Client: What is the target, and where does the binder sit on it?

Consultant: It is a Roadblock/LAMTOR2 domain-containing protein from Caldisericota. The site combines a loop and strand bearing hydrophobic side chains with a helix rich in glutamate. The structures and effects I describe are computed predictions, not measurements, and real binding may differ.

Client: The target sequence is: MEEFEQIIKYFAENIEGLIFAGLVGRDGLPISIIAKENLEKAESSAEIAEVYNSVQRTVKALQLGNLEELFFSTEKMGIFVVTVSENYFIALGMKNPANIGRARLETRRMIPKIKEMIK

The starting design, a 71-residue minibinder, is: SLKIRYDFFKESDNTEELVEIAEYAAQKYFKRAKADGVSDEEIIEQIIERIEQFFSSNGVEADIEIEVEED

Predicted starting complex, target first:
């Protein structure tokens, strides 16, 4: 569990403007999550899981395989979500303008290690 | 909605935060699973198992009971 926290802190240190970062289950429960004091961890993990599951449902209905990543931008932040395994995903919230390229790079870098840790 | 009761036999200094996370996620999952046609009994069993794992991973141990409440 400390290893997951180190990975989440790595994202915070290497992705500019990070507001929250989490390794989250599809049931909305995080393995590890950090958030700025103005953002509720419970709402973030559970609500983003709702979005993930909705998009995955569409992906499956269209027979496109499995969802790999999604991004959506709001007035306050950009939210980048990337699949780790069947039941887990990474969620990153970043202040606008969100550096999607950096987020994709850093998450791709860590996914193999995360996969090893959750087996 | 769900009414969740906890009987803690091991706590940590962030137990309150873990409860908030568990409560919120459980209510959202319950709504989603019920819409997908999963029985209340199966949903409750799944939620208890996952909350126990979540608590245990964070140094908290509790017996958990869940009841479905009408709003």
């Amino acid at each position: 569990m400390e290893e997951f926290e180190q990975i989440i802190k790595y994202f915070a240190e290497n992705i500019e403007g990070l507001i929250f970062a989490g390794l989250v289950g599809r049931d909305g429960l995080p393995i590890s999550i950090i958030a700025k004091e103005n953002l509720e961890k419970a709402e973030s993990s559970a609500e983003i899981a709702e979005v993930y599951n909705s998009v995955q449902r569409t992906v499956k209905a269209l027979q496109l395989g499995n969802l790999e990543e999604l991004f959506f931008s709001t007035e306050k932040m950009g939210i980048f979500v990337v699949t780790v395994s069947e039941n887990y995903f990474i969620a990153l919230g970043m202040k606008n303008p969100a550096n999607i390229g950096r987020a994709r790079l850093e998450t791709r870098r860590m996914i193999p290690k995360i996969k090893e840790m959750i087996k | 909605s769900l009414k969740i009761r906890y009987d803690f036999f091991k706590e940590s200094d962030n137990t309150e935060e873990l409860v908030e996370i568990a409560e919120y996620a459980a209510q959202k999952y319950f709504k989603r699973a019920k819409a997908d046609g999963v029985s209340d009994e199966e949903i409750i069993e799944q939620i208890i198992e996952r909350i126990e794992q979540f608590f245990s991973s964070n140094g908290v141990e509790a017996d958990i009971e869940i009841e479905v409440e009408e709003d």

How do they meet?

Consultant: On the binder's first helix, Ile21, Tyr24 and Ala25 lie against the target, while Lys28 and Arg32 form salt bridges with target Glu47 and Glu50. On its second helix, Arg50 pairs with target Asp27, and Phe54 covers target Leu29 and Pro30.

Client: For the Q53L mutant, which way does binding move?

Consultant: Predicted binding improves. Gln53, on the binder's second helix, has no lasting target contact, and leucine only grazes target Tyr88. However, binder Arg50 now also meets Tyr88, and binder Asn58 hydrogen-bonds to the backbone of target Ile31, so the benefit may be indirect. Q53L is carried forward.

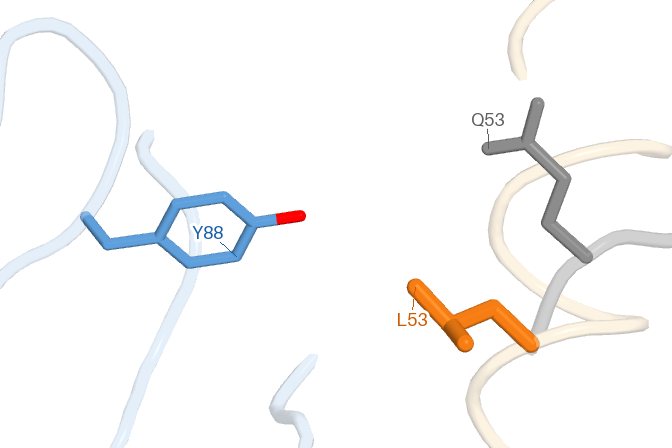
Q53L beside target Tyr88, with the old side chain gray, the new one orange and the target blue. Dashes in these pictures mark polar contacts in a single prediction; a bond that most other predictions lack is treated as absent in the text.

Client: Does Y24F weaken binding?

Consultant: Yes, it is predicted to. The binder's ring still lies against target Ala42, Glu43 and Ala46, but without the hydroxyl it loses its hydrogen bond and contact with target Glu47. That bond probably helps anchor the helix. Binder Arg32 also stops packing against target Glu50. Tyrosine stays.

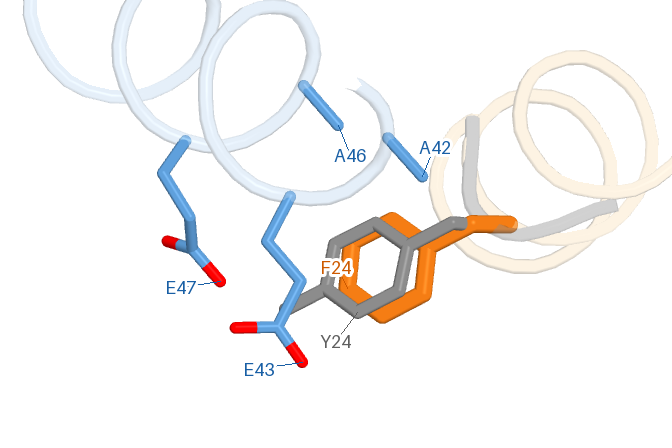
Y24F with target Ala42, Glu43, Ala46 and Glu47.

Client: Rank F54V against the best design so far: which binds more strongly?

Consultant: The best design so far, by a wide predicted margin. Binder Phe54 rests on target Pro30, whereas valine only brushes Pro30 and its neighbour Leu29. Binder Ile51 also loses contact with that leucine. Valine seems too short to cover this hydrophobic patch.

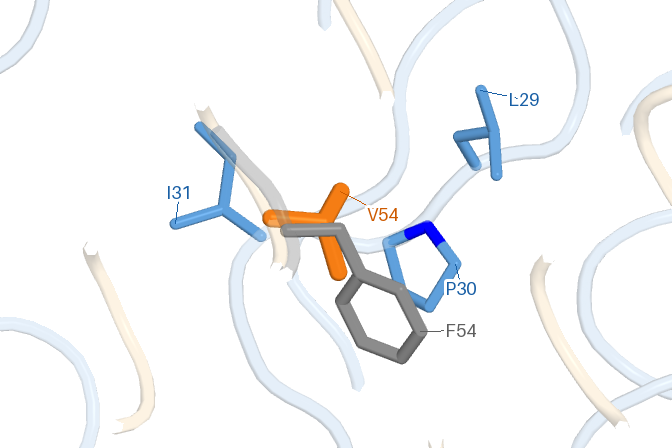
F54V with target Leu29, Pro30 and Ile31.

Client: Does the binder bind the target better with R32Y?

Consultant: No, it is expected to bind worse. Binder Arg32 forms a salt bridge with target Glu50 and a hydrogen bond to the backbone of target Arg26. Tyrosine gives up both and lies against target Asn53 and Arg57. Binder Lys28 picks up a bridge to Glu50, but that apparently cannot make up for the missing charge.

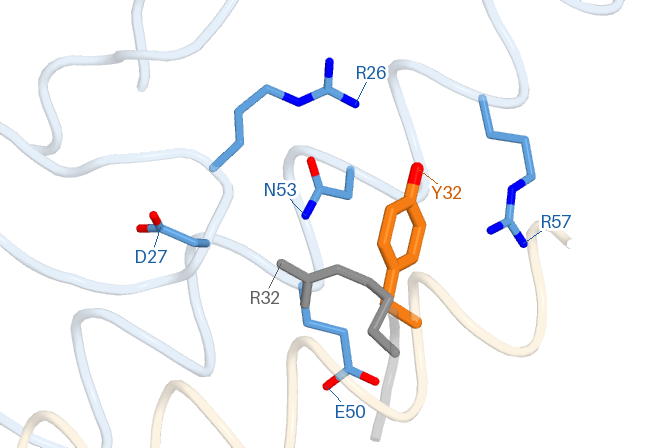
R32Y with target Arg26, Glu50, Asn53 and Arg57.

Client: Does the mutant combining E17L, Y24F and R50G hold on more tightly?

Consultant: Seemingly not; its predicted grip loosens greatly, and it has no reliable placement on the target. The changes remove the groups that link binder Glu17 to target Lys41, binder Tyr24 to target Glu47, and binder Arg50 to target Asp27. Y24F is unfavorable alone, but each change's share of this larger loss is unknown.

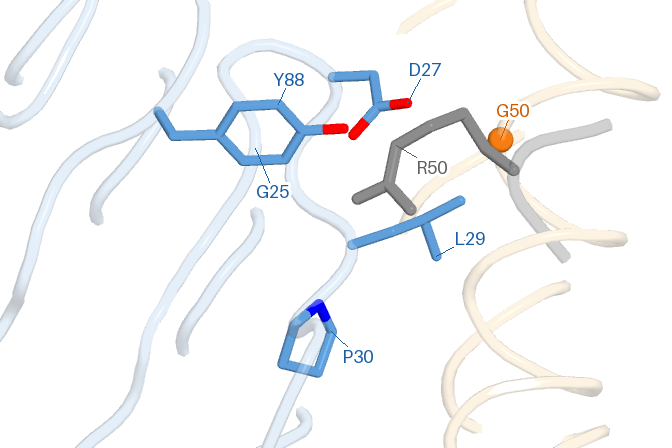
R50G with target Asp27, Leu29 and Tyr88.

Client: In which direction does Y24K shift binding?

Consultant: Downward, according to the prediction. Lysine makes a salt bridge with target Glu43 but loses the tyrosine's contacts with target Ala46 and Glu47, including the hydrogen bond. Binder Glu20 also ends up near target Glu40, a like charge. Even on this acidic helix, a positive charge seems a poor substitute for the ring and hydroxyl.

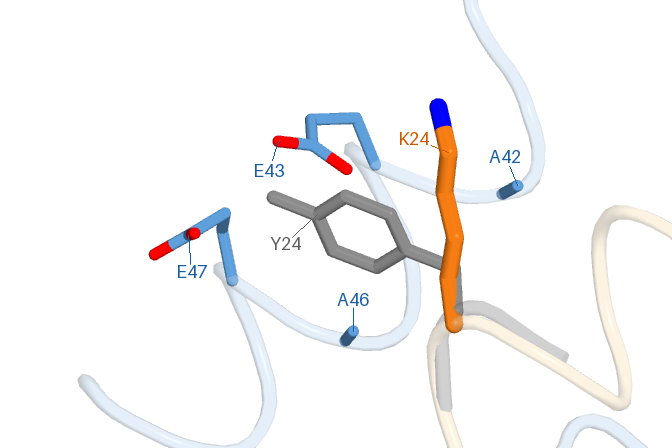
Y24K with target Ala42, Glu43, Ala46 and Glu47.

Client: Does R50E weaken binding?

Consultant: Yes, the predicted loss is large, and no dependable bound arrangement emerges. Binder Arg50 pairs with target Asp27, hydrogen-bonds to the backbone of target Leu29 and touches target Tyr88. Glutamate cannot donate that bond and would probably repel the aspartate.

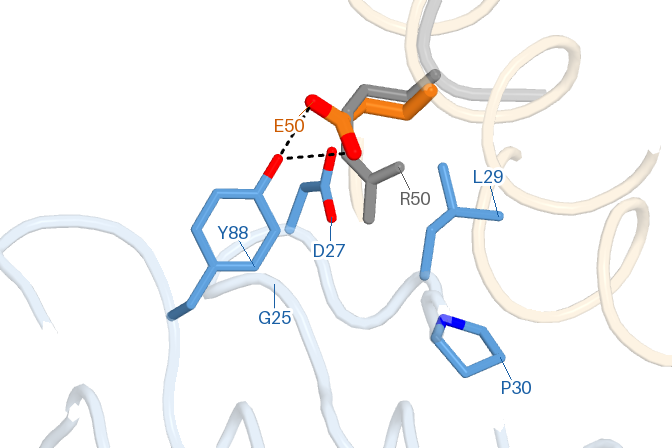
R50E with target Asp27, Leu29 and Tyr88.

Client: Which binds more strongly, E20D or the best design so far?

Consultant: Neither; their predicted binding looks equivalent. On the binder's first helix, either acid only skims target Ala42. Shortening a peripheral side chain while keeping its charge appears to matter little, and the change is not kept.

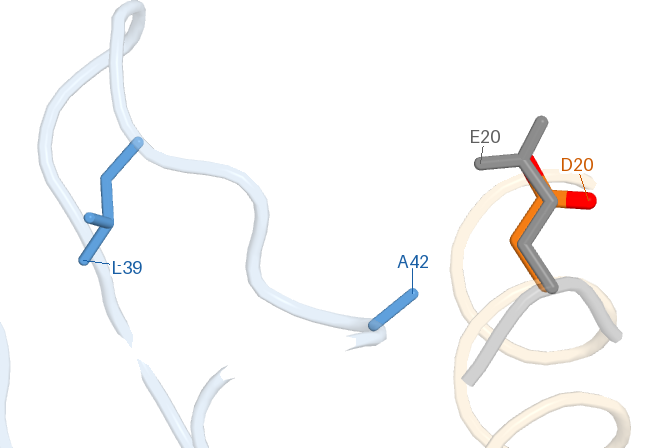
E20D with target Leu39 and Ala42.

Client: Is binding better with A25V, R32G and I51N together?

Consultant: No, it is predicted to be far worse, with the binder's position uncertain. Beforehand, binder Ala25 sits against target Gly28 and Leu29, binder Ile51 touches the same leucine, and binder Arg32 pairs with target Glu50. Added bulk, lost charge, a helix-loosening glycine and a polar group beside leucine could all contribute, but this mutant cannot separate them.

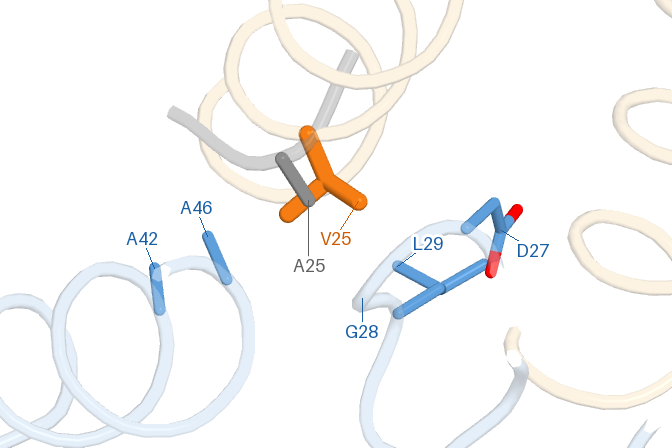
A25V with target Gly28, Leu29, Ala42 and Ala46.

Client: Does the A25Q mutant grip the target more tightly?

Consultant: Seemingly not; its modelled hold is much looser. Binder Ala25 fits a lone methyl group against target Gly28 and Leu29. Glutamine is probably too long and polar for that space, though there is no trustworthy bound structure to show it.

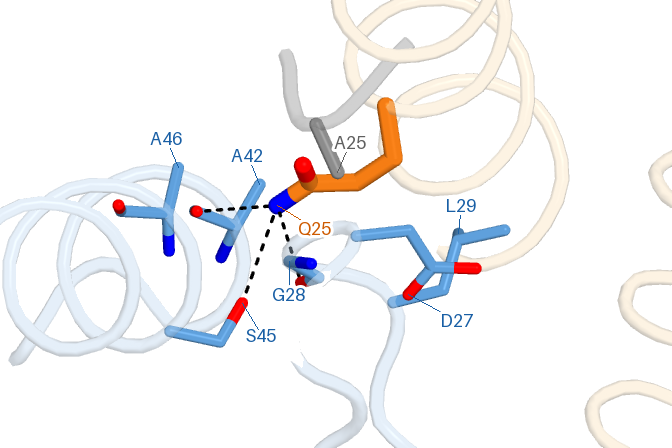
A25Q with target Gly28, Leu29, Ser45 and Ala46.

Client: Which way does binding go with A25V alone?

Consultant: Predicted binding deteriorates. Valine keeps alanine's contacts with target Gly28 and Leu29, but binder Tyr24 loses its contact with target Ala46 and its hydrogen bond to target Glu47. Binder Lys28 also rearranges, gaining a salt bridge with target Glu50. The branched side chain may nudge the helix out of position. Alanine stays.

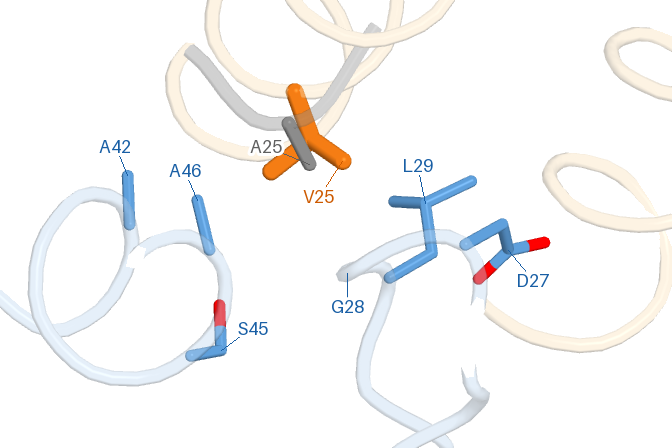
A25V with target Gly28, Leu29, Ser45 and Ala46.

Client: Does K28T weaken binding?

Consultant: Yes, that is the prediction. Binder Lys28 forms a salt bridge with target Glu47 and lies along target Glu50. Threonine touches target Ala46 and Glu50 but makes no bridge. A long, positive side chain seems better suited to these glutamates, and threonine is also less comfortable in a helix.

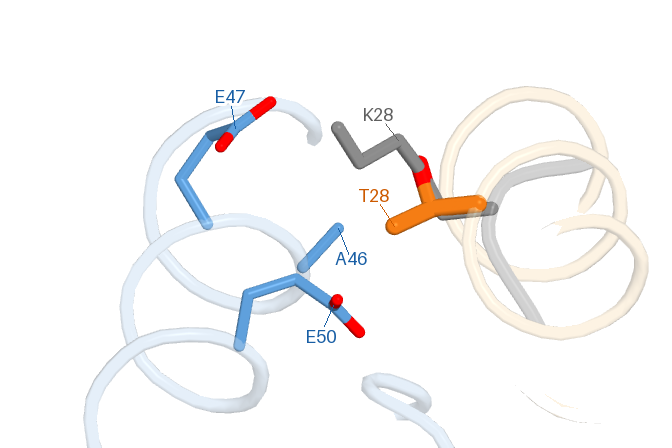
K28T with target Ala46, Glu47 and Glu50.

Client: How does R32K rank against the best design so far?

Consultant: The mutant appears stronger in the prediction. Lysine keeps the salt bridge with target Glu50 but drops arginine's hydrogen bond to the backbone of target Arg26. Elsewhere, binder Tyr29, Leu53 and Phe54 gain contacts with target Leu29, Ile31 and Ser32, respectively, while binder Glu17 and Ile21 lose theirs with target Lys41 and Pro30. Keeping the charge on a slimmer side chain may let the binder settle toward the target's strand. R32K joins Q53L.

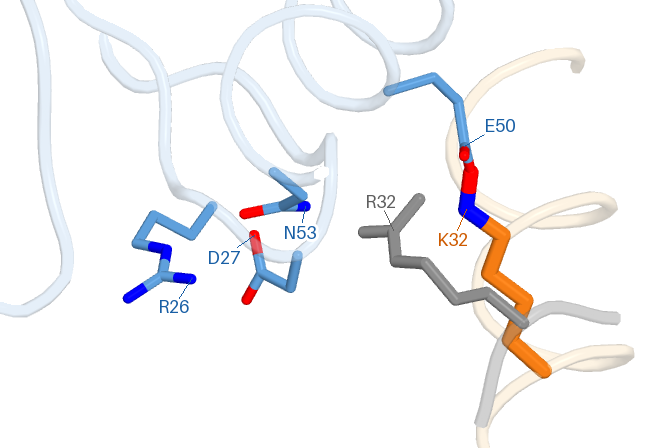
R32K with target Arg26, Asp27, Glu50 and Asn53.

Client: Does that design bind better with F54L?

Consultant: No, computed binding is worse. Binder Phe54 now spans target Pro30, Ile31, Ser32 and Ile33. Leucine keeps most of this, exchanging the packing against Ile31 for a hydrogen bond between backbones, but binder Ser57 loses its own bond to that residue. The broad ring probably fits this surface better than either aliphatic replacement.

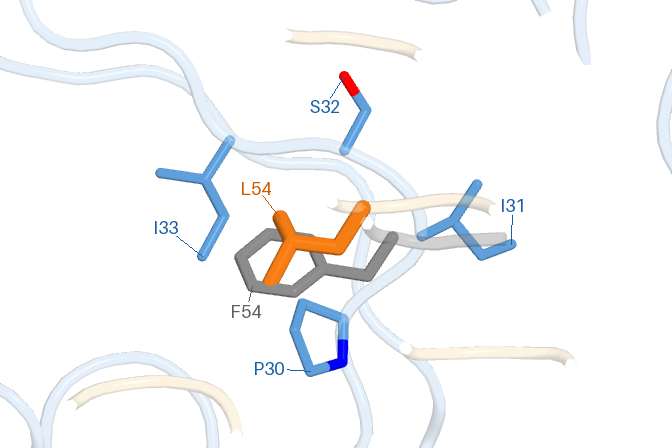
F54L with target Pro30, Ile31, Ser32 and Ile33.

Client: Does the S57A mutant hold the target more tightly?

Consultant: Seemingly not; its grip is expected to loosen sharply. Ser57, on the binder's second helix, hydrogen-bonds to target Ser32 and the backbone of target Ile31. Alanine makes only glancing contact with target Met1, Phe4, Glu5 and Ile31. The hydroxyl appears to fasten this end of the helix to the strand.

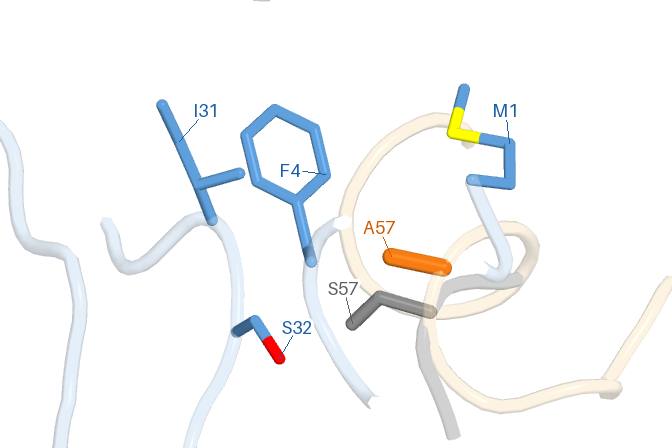
S57A with target Met1, Phe4, Ile31 and Ser32.

Client: With R32K in place, which way does A25V move binding?

Consultant: Downward, and the predicted drop is large. Alanine touches target Leu29, and valine reaches target Gly28 as well. Although some contacts form elsewhere, binder Tyr24, Tyr29 and Phe54 stop packing against target Glu47, Leu29 and Ser32, respectively. The latter two contacts arrive with R32K, so the extra bulk may undo that fit.

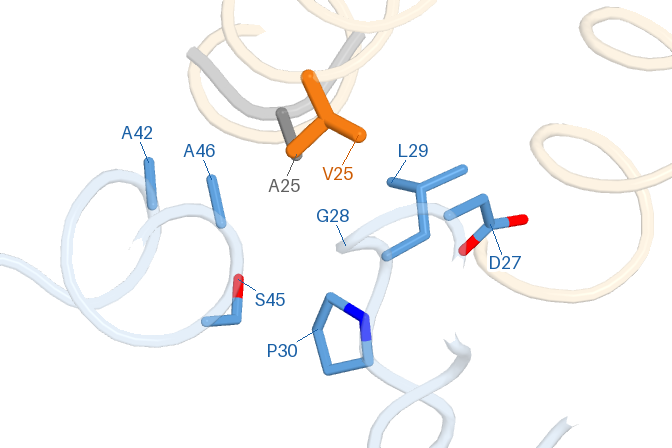
A25V with target Gly28, Leu29, Pro30 and Ala46.

Client: Do F8Y, I44V and Q46H together weaken binding?

Consultant: No, they are predicted to strengthen it. Gln46, on the binder's second helix, only grazes target Asp27 and Leu29, whereas histidine hydrogen-bonds to Asp27. Binder positions 8, in a strand, and 44, in the second helix, have no lasting target contact before or after. The new bond is a plausible reason, but no mutant isolates it. All three changes are kept.

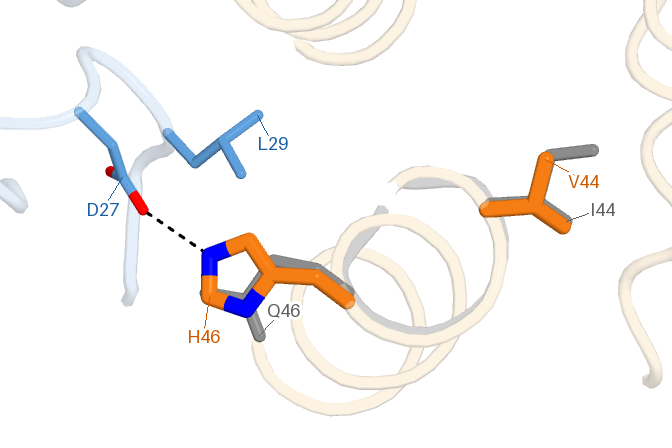
Q46H and I44V with target Asp27 and Leu29.

Client: Which design is best overall?

Consultant: The one carrying F8Y, R32K, I44V, Q46H and Q53L. It is predicted to bind far better than the start, with a confidently modelled interface.

Its sequence is: SLKIRYDYFKESDNTEELVEIAEYAAQKYFKKAKADGVSDEEIVEHIIERIELFFSSNGVEADIEIEVEED

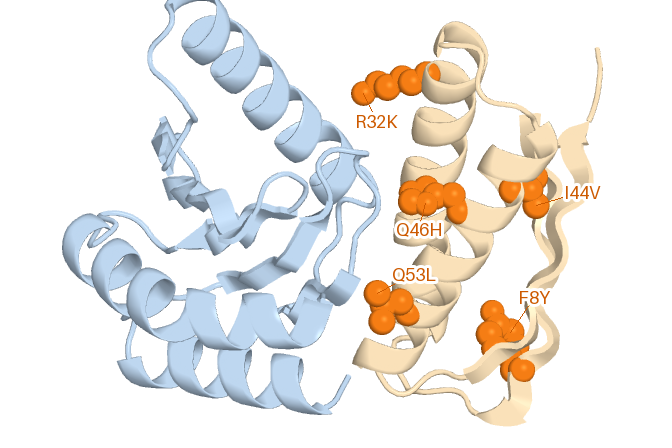
The final complex, with the target pale blue, the binder pale orange and the side chains that differ from the start as orange spheres.

Client: What does this target want from a binder?

Consultant: The predictions favor hydrophobic cover for the target's stretch from Leu29 to Ile33: a small Ala25 and an aromatic Phe54 on the binder, supported by Ile21, Tyr29 and Leu53. They also favor hydroxyls on binder Tyr24, for target Glu47, and on binder Ser57, for target Ile31 and Ser32.

Positive side chains suit the acids, with binder Lys28 facing target Glu47 and binder Arg50 facing target Asp27, where binder His46 may help. Lysine fares best of the residues tried at binder position 32, although its bridge to target Glu50 is not among the final design's main contacts.

The predictions argue against enlarging binder Ala25, shrinking Phe54, removing either hydroxyl, or giving up the positive charge at binder positions 28, 32 or 50.